# Fitting an antibody Fv to a chemoreceptor zinc-binding domain

Our target is a chemoreceptor zinc-binding domain-containing protein from Iodobacter: MGIFSYFFGKEKSKIDTYEPWELGLDLDAAINAHQNWKNRLELYLSENSTENLDPDIISCDDKCDLGKWIYSDKTSSIRSTEQYKTLLAAHKKFHYSAGNVVILSRLGKKEQANSAFENEYKLISEKVVFILDSMKRHTSF

Our starting binder is an antibody Fv: VH: EVKLVESGEGLVKPGGSLKLSCAASGFDFSKKVMSWVRQTPEKRLDWVAYIINFGGLSYYADTVKGRFTISRDNARNTLYLQMSSLKSEDTAMYYCTRHLYEGKISGLDVWGTGTTVTVSS VL: DIVMTQSQKFMSTSVGDRVSVTCKASQNVGNYLAWYQQKSGQSPKVVIYSASTRHSGVPDRFTGSGSGTDFTLTISNVQSEDLAEYFCHQYYSDTDTFGGGTKLEIK

Modelled complex:
Amino acid sequence: MGIFSYFFGKEKSKIDTYEPWELGLDLDAAINAHQNWKNRLELYLSENSTENLDPDIISCDDKCDLGKWIYSDKTSSIRSTEQYKTLLAAHKKFHYSAGNVVILSRLGKKEQANSAFENEYKLISEKVVFILDSMKRHTSF
Amino acid sequence: EVKLVESGEGLVKPGGSLKLSCAASGFDFSKKVMSWVRQTPEKRLDWVAYIINFGGLSYYADTVKGRFTISRDNARNTLYLQMSSLKSEDTAMYYCTRHLYEGKISGLDVWGTGTTVTVSS
Amino acid sequence: DIVMTQSQKFMSTSVGDRVSVTCKASQNVGNYLAWYQQKSGQSPKVVIYSASTRHSGVPDRFTGSGSGTDFTLTISNVQSEDLAEYFCHQYYSDTDTFGGGTKLEIK
Repeated sequence: MGIFSYFFGKEKSKIDTYEPWELGLDLDAAINAHQNWKNRLELYLSENSTENLDPDIISCDDKCDLGKWIYSDKTSSIRSTEQYKTLLAAHKKFHYSAGNVVILSRLGKKEQANSAFENEYKLISEKVVFILDSMKRHTSF
Repeated sequence: EVKLVESGEGLVKPGGSLKLSCAASGFDFSKKVMSWVRQTPEKRLDWVAYIINFGGLSYYADTVKGRFTISRDNARNTLYLQMSSLKSEDTAMYYCTRHLYEGKISGLDVWGTGTTVTVSS
Repeated sequence: DIVMTQSQKFMSTSVGDRVSVTCKASQNVGNYLAWYQQKSGQSPKVVIYSASTRHSGVPDRFTGSGSGTDFTLTISNVQSEDLAEYFCHQYYSDTDTFGGGTKLEIK
């Protein structure tokens, strides 16, 4: 818990603790991308989207930019931290939950798709964004 | 070859319990929505339950809710139906089925061979 | 629940004929409808999904039509192997329901 250290307004020492954004992750872009998924799913469920969402692709946690970063060599030094483990688990659940909403919608299960969106997807989506925001603000979570 | 094979057939008294299994092969089981559908002696088809891919979200027909539990073991490519508080109207051939979903299309594209459950006093 | 009605329980036809199996939904199900064929002693097999899309490997003499509440499975140039019971299935609502079946006999 709280493995990363940060110096505010001071010269860095010869040996610094790395922050996640210093490991090649654009936190603002990652937050925006995951917030945009919420809007895409809302539109898809309302049938106002022309997008053909593929649940097999969406459920994969290694295809988006955050997922690529999580599984990249850039994270090798932080993989034992609780912050990384929490992010990995939450991000995986995010993709599974998004995929399941699309699956239910494709099955014609309108009320069940809406319930999965409201009661499963939204909660895990907010958790992922919270974790990323905490990393951006250098706070423990 | 895509294949679904059910097992666990039985003759049970009202109020009894029985667990059905379905072995899946020839496809990525973990990526498919799976269902149980039953066919009564009168040949009527009744949907029983389905379970979606990850996370274990499951849904039940009103006639079995609270009495039946659908589950899956993706590591063993196996679908289950735990039945309890069985009634005579649960007598049927039980089919394991796979949902087709491409775009906004759905149907049951693979059916197992079926397994018989008889509930009689 | 959405009630699916197949008003004809039995139909007789001859090889080479054209036959239509009908299915009526108690409320609008859009095109969320499938047709299954079940031969004696066998499990059902999907023939049509999305009301009119033929499943892979199904002969083109099988045609699905309709939307909303009235649906038809048409078999042209009927063959002896088409002897089966045919079921419609709506998957529009949260509760899937099936028609009562239509048994096709070949004279």

Numbering runs sequentially along each chain. Binder residues carry VH or VL, and all others are the target's. Every structure and binding outcome here comes from computation, not measurement.

Let's look at the site. A target helix presents Y96, N100, I103, L104, R106 and L107 to CDR-H2 and CDR-H3, with P55, D56 and S59 alongside. It ends in a short loop, G108 and K109, followed by E111 and Q112. CDR-L3 sits at this polar end, where VL D96 forms a salt bridge with K109.

## VH F54Y / VL D94T

We begin with VH F54Y in CDR-H2 and VL D94T in CDR-L3. Computed binding hardly moves, so the starting design remains the current lead.

VH F54 rests against target Y96. Tyrosine keeps that contact, reaches I103 and hydrogen bonds to S59. VL T94 removes a negative charge beside E111 and makes a backbone hydrogen bond to Q112. Both changes look reasonable, and the contacts don't explain the flat result.

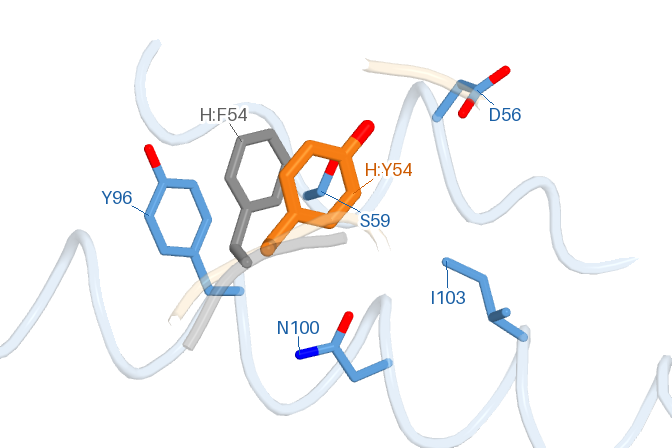
VH F54Y near target S59, Y96, N100 and I103, with the old side chain gray, the new one orange and target residues blue. The close-ups each come from a single predicted structure, whose polar contacts are dashed; the text counts only contacts that most of the models share.

## VH G103V

This mutant carries VH G103V in CDR-H3. The predicted effect is negative, and we set it aside.

The glycine backbone hydrogen bonds to target R106. With valine, the complex cannot be placed reliably, so we have no new contacts to read. Perhaps a side chain that branches so close to the backbone suits this loop poorly.

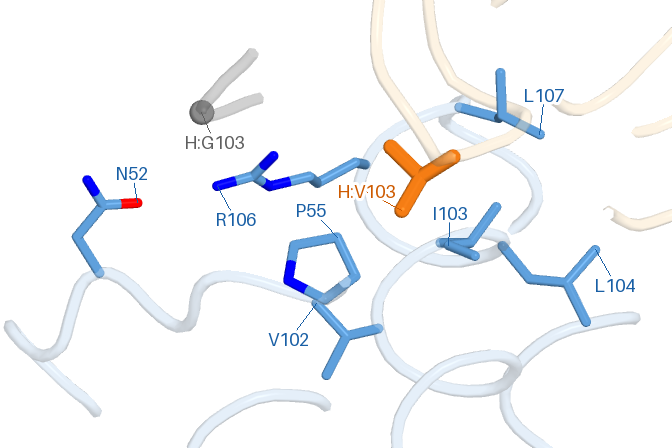
VH G103V laid onto the earlier design's pose, near target P55, R106 and L107.

## VH F54Y

Now take VH F54Y alone. Computed binding goes up, and this becomes the current lead.

The ring still lies against target Y96, and the backbone still hydrogen bonds to N100, but the longer side chain also touches S59. Nearby, VH I52 picks up I103, while VH L57 shifts from E120 to N100. A snugger CDR-H2 may account for the gain. The comparison also suggests that VL D94T offset this benefit earlier.

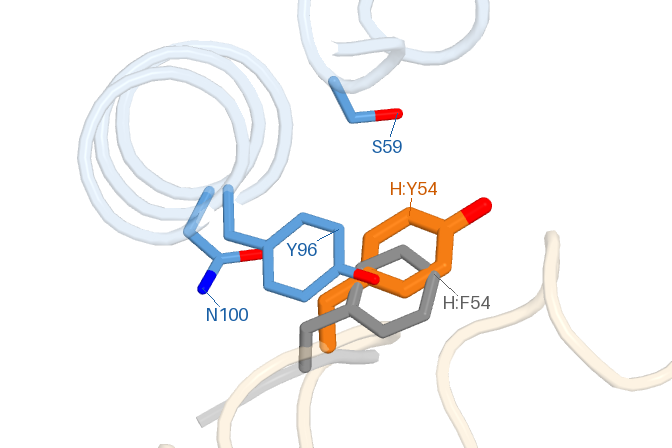
VH F54Y with target S59, Y96 and N100.

## VH Y59W / VL Y92F

Here we exchange two aromatics, with VH Y59W in CDR-H2 and VL Y92F in CDR-L3. Computed binding goes down sharply, and neither is kept.

In the current lead, VH Y59 sits against target L104 and Q112, while VL Y92 only grazes G108. The mutant gives no trustworthy pose. The bulkier tryptophan may not fit, but we cannot separate that from the loss of the VL hydroxyl.

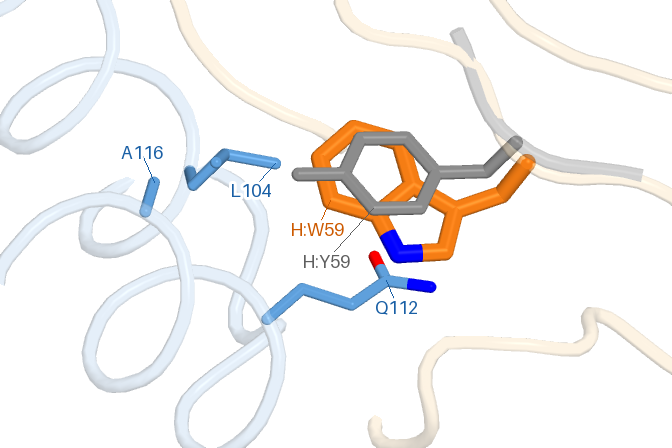
VH Y59W laid onto the earlier design's pose, with target L104, Q112 and A116.

## VH V33R

With VH V33R in CDR-H1, the predicted effect is neutral, and the valine stays.

That valine makes a hydrophobic contact with target L107. The mutant is modelled in a different pose, where arginine forms a salt bridge with E22 and hydrogen bonds to the backbone of K14 and T17. Notice that these attractive contacts belong to another arrangement, so we cannot simply add them to the interface we had.

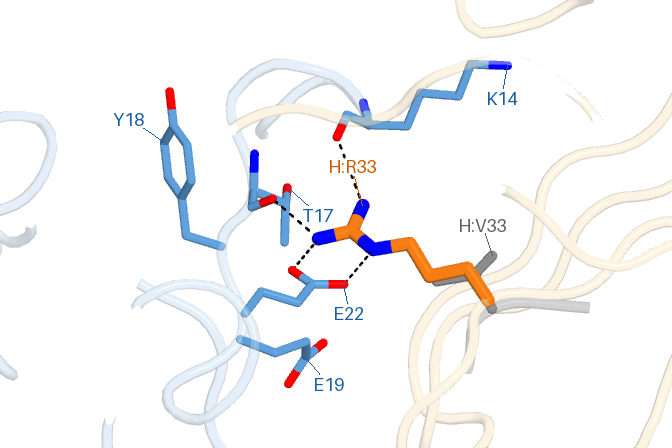
VH V33R, with the old binder laid onto the new pose, near target K14, T17 and E22.

## VH G103P

Back in CDR-H3, we try VH G103P. The predicted effect is positive, and proline joins the current lead.

By this stage the glycine only brushes target R106, whereas the proline ring packs against it. Proline also restricts the backbone and may hold the loop in a useful shape. Since valine fared worse here, the benefit probably depends on that geometry more than on added bulk.

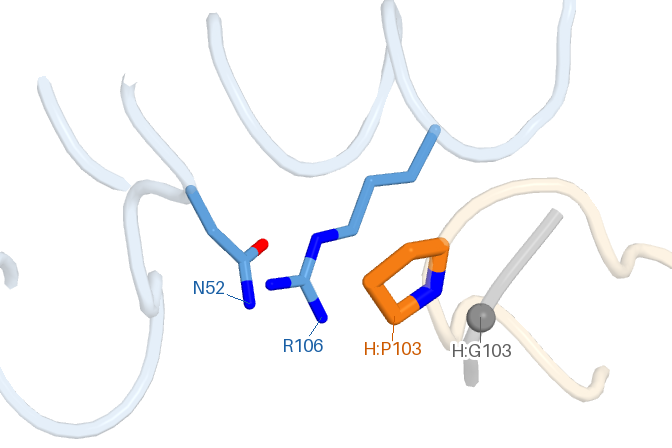
VH G103P with target N52 and R106.

## VL Y91R

Next is VL Y91R in CDR-L3. Computed binding stays about level, so we keep the tyrosine.

The tyrosine makes only glancing contact with target L107 and K109. Arginine puts a positive charge near that lysine, and elsewhere VH Y54 loses its packing against N100. Neither looks helpful, though two long, flexible side chains may be able to ease their repulsion.

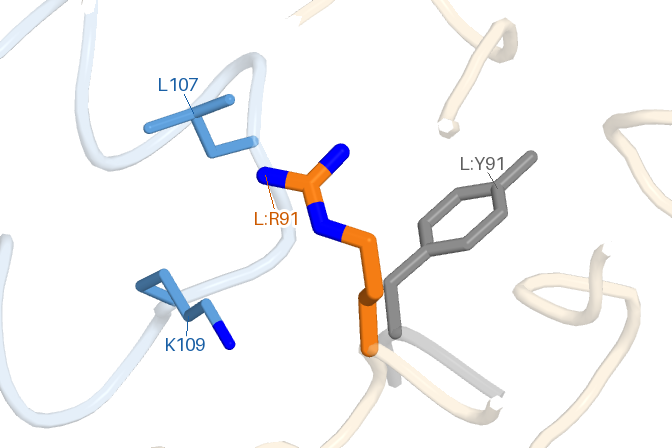
VL Y91R with target L107 and K109.

## VH H99M / VL D94N

This mutant combines VH H99M in CDR-H3 with VL D94N in CDR-L3. Computed binding goes up, and both are carried forward.

Histidine scarcely reaches target L107, while the flexible, nonpolar methionine settles against it. At VL 94, aspartate faces the like charge of E111. Asparagine replaces that mismatch with a hydrogen bond, keeps the packing against Q112 and adds a backbone hydrogen bond to it. The earlier threonine was also uncharged, but made no hydrogen bond to E111. Either of the new substitutions, or both, could be responsible.

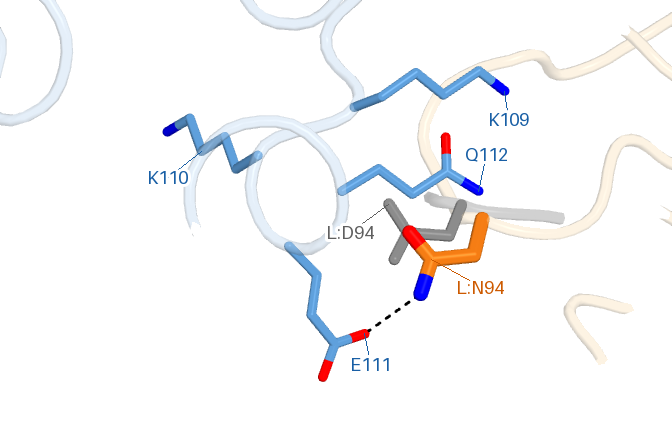
VL D94N with target K109, E111 and Q112.

## VH Y54F

What happens if we restore the original residue with VH Y54F? The predicted effect is negative, so tyrosine remains.

In the current lead, its hydroxyl hydrogen bonds to target S59. Phenylalanine still touches S59 and Y96 and keeps the backbone bond to N100, but loses both the S59 hydrogen bond and the packing against N100. We have now seen the preference for tyrosine from both directions.

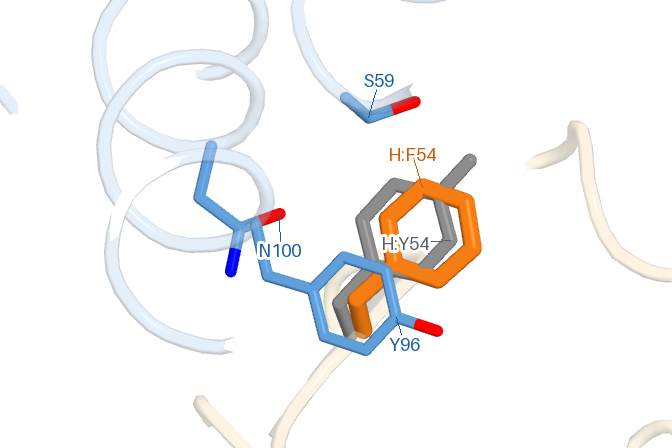
VH Y54F with target S59, Y96 and N100.

## VH I52L

VH I52L moves a side-chain branch in CDR-H2. Computed binding is essentially unchanged, and we stay with isoleucine.

Both isomers cover target N100, I103 and L104. However, VH Y54 loses its hydrogen bond to S59 and its packing against N100, at no apparent cost. Those contacts alone, then, are unlikely to explain tyrosine's advantage.

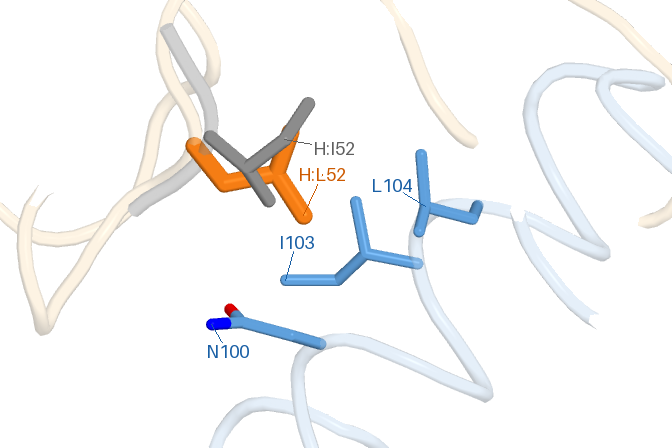
VH I52L with target N100, I103 and L104.

## VH G55L

Staying in CDR-H2, we come to VH G55L. Its predicted effect is positive, making this mutant the current lead.

Glycine has no consistent contact with the target. Leucine reaches Y96 and S97, extending the interface along the helix. The likely benefit comes from covering more of an aromatic patch with a nonpolar side chain. Across the interface, VL N94 also gains packing against E111.

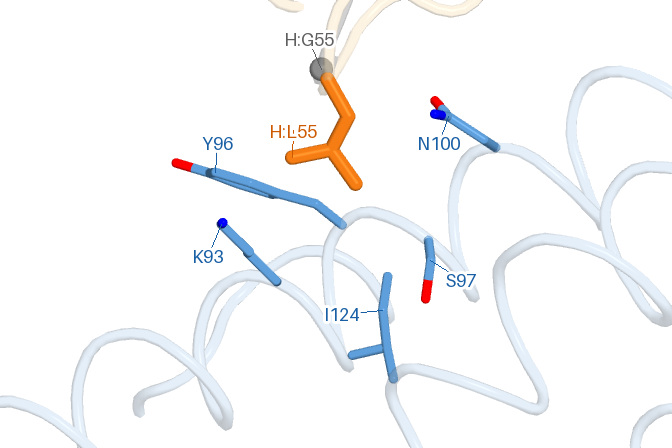
VH G55L with target K93, Y96, S97 and I124.

## VH L55I / VL Y32F

Now we pair VH L55I with VL Y32F in CDR-L1. The predicted effect is strongly negative, and both are dropped.

Isoleucine keeps target Y96 but no longer reaches S97. VL Y32 touches both L107 and G108, whereas phenylalanine keeps only G108. Other contacts shuffle too: VH N53 loses I103, VL Y92 loses G108, VH Y54 trades packing on N100 for I103, and VH V33 gains L107. These conservative changes may disturb the fit at both ends of the site, but we cannot divide the blame.

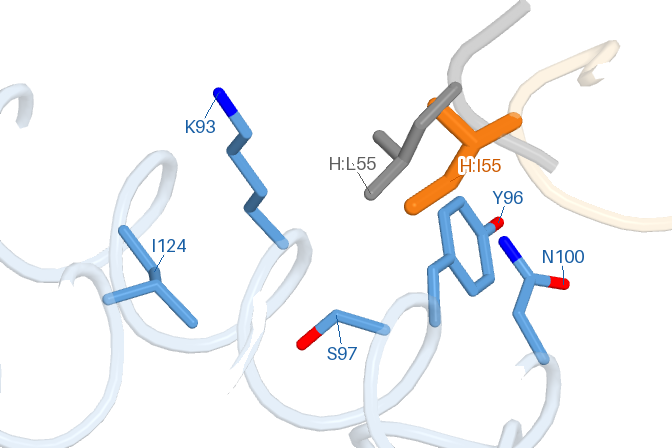
VH L55I with target K93, Y96, S97 and I124.

## VH Y101I / VL Y91G

Here two tyrosines are replaced, through VH Y101I in CDR-H3 and VL Y91G in CDR-L3. Computed binding goes down, and the current lead stands.

VH Y101 lies against target P55, I103, R106 and L107, hydrogen bonds to D56 and makes a backbone hydrogen bond to R106. Isoleucine retains only the packing against I103 and R106. Glycine at VL 91, meanwhile, preserves the backbone hydrogen bond to K109. That points toward the VH substitution as the cause, although no mutant isolates it.

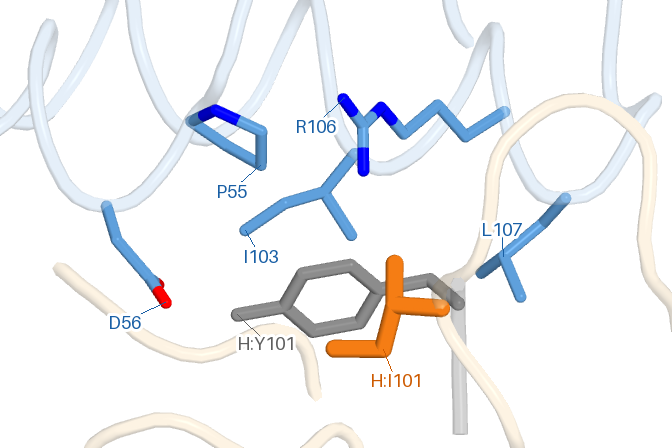
VH Y101I with target P55, D56, I103, R106 and L107.

## VL Y91F

VL Y91F removes a hydroxyl from CDR-L3. Computed binding holds steady, and the substitution is not adopted.

Either residue makes the backbone hydrogen bond to target K109. Together with the neutral arginine result, this suggests that the side chain here matters little to the interface.

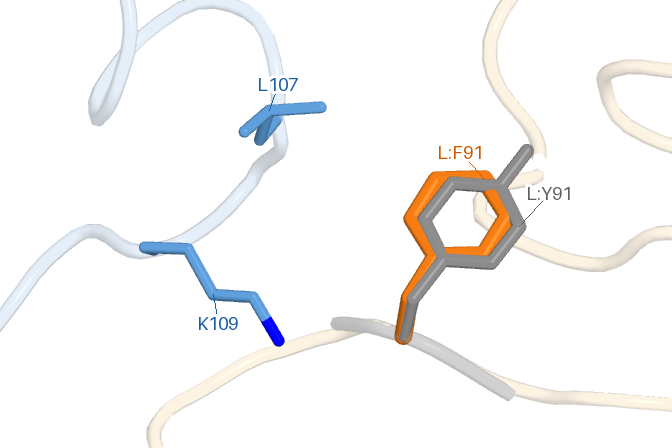
VL Y91F with target L107 and K109.

## VH I52L

We revisit VH I52L, now with leucine at VH 55. Again the predicted effect is neutral, and isoleucine is retained.

Contacts with target N100, I103 and L104 persist, although VL N94 loses its packing against E111. This largely hydrophobic patch seems to accept either branching pattern.

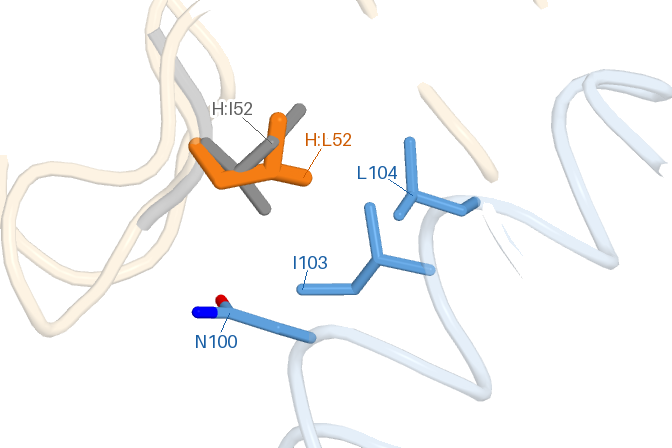
VH I52L beside target N100, I103 and L104.

## The resulting design and what the target wants

The best design overall carries VH F54Y/G55L/H99M/G103P and VL D94N, and its computed binding is far better than that of the start.

Here is its sequence: VH: EVKLVESGEGLVKPGGSLKLSCAASGFDFSKKVMSWVRQTPEKRLDWVAYIINYLGLSYYADTVKGRFTISRDNARNTLYLQMSSLKSEDTAMYYCTRMLYEPKISGLDVWGTGTTVTVSS VL: DIVMTQSQKFMSTSVGDRVSVTCKASQNVGNYLAWYQQKSGQSPKVVIYSASTRHSGVPDRFTGSGSGTDFTLTISNVQSEDLAEYFCHQYYSNTDTFGGGTKLEIK

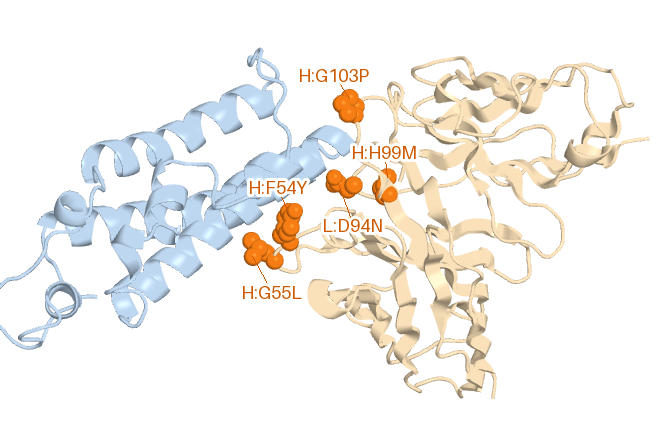
The whole final complex, with the target pale blue, the binder pale orange and the side chains that differ from the start as orange spheres.

So what do the predictions favor? Along the target helix, they favor close packing from CDR-H2: tyrosine at VH 54 between S59 and Y96, leucine at VH 55 over Y96 and S97, and isoleucine or leucine at VH 52 against I103 and L104. From CDR-H3, they favor proline at VH 103 beside R106. The paired mutants also support, less directly, methionine at VH 99 against L107 and tyrosine at VH 101 reaching D56.

At the polar end, the favored design meets K109 with the negative charge of VL D96 and with backbone hydrogen bonds. It offers E111 an uncharged hydrogen-bonding partner in VL N94.

The predictions argue against valine at VH 103 and phenylalanine at VH 54, and show nothing gained from arginine at VH 33 or VL 91. They also counsel care with seemingly mild swaps, since VH Y59W / VL Y92F and VH L55I / VL Y32F bring the largest computed losses. In these models, the target wants closely matched nonpolar shapes along its helix, with suitable polar partners at either edge.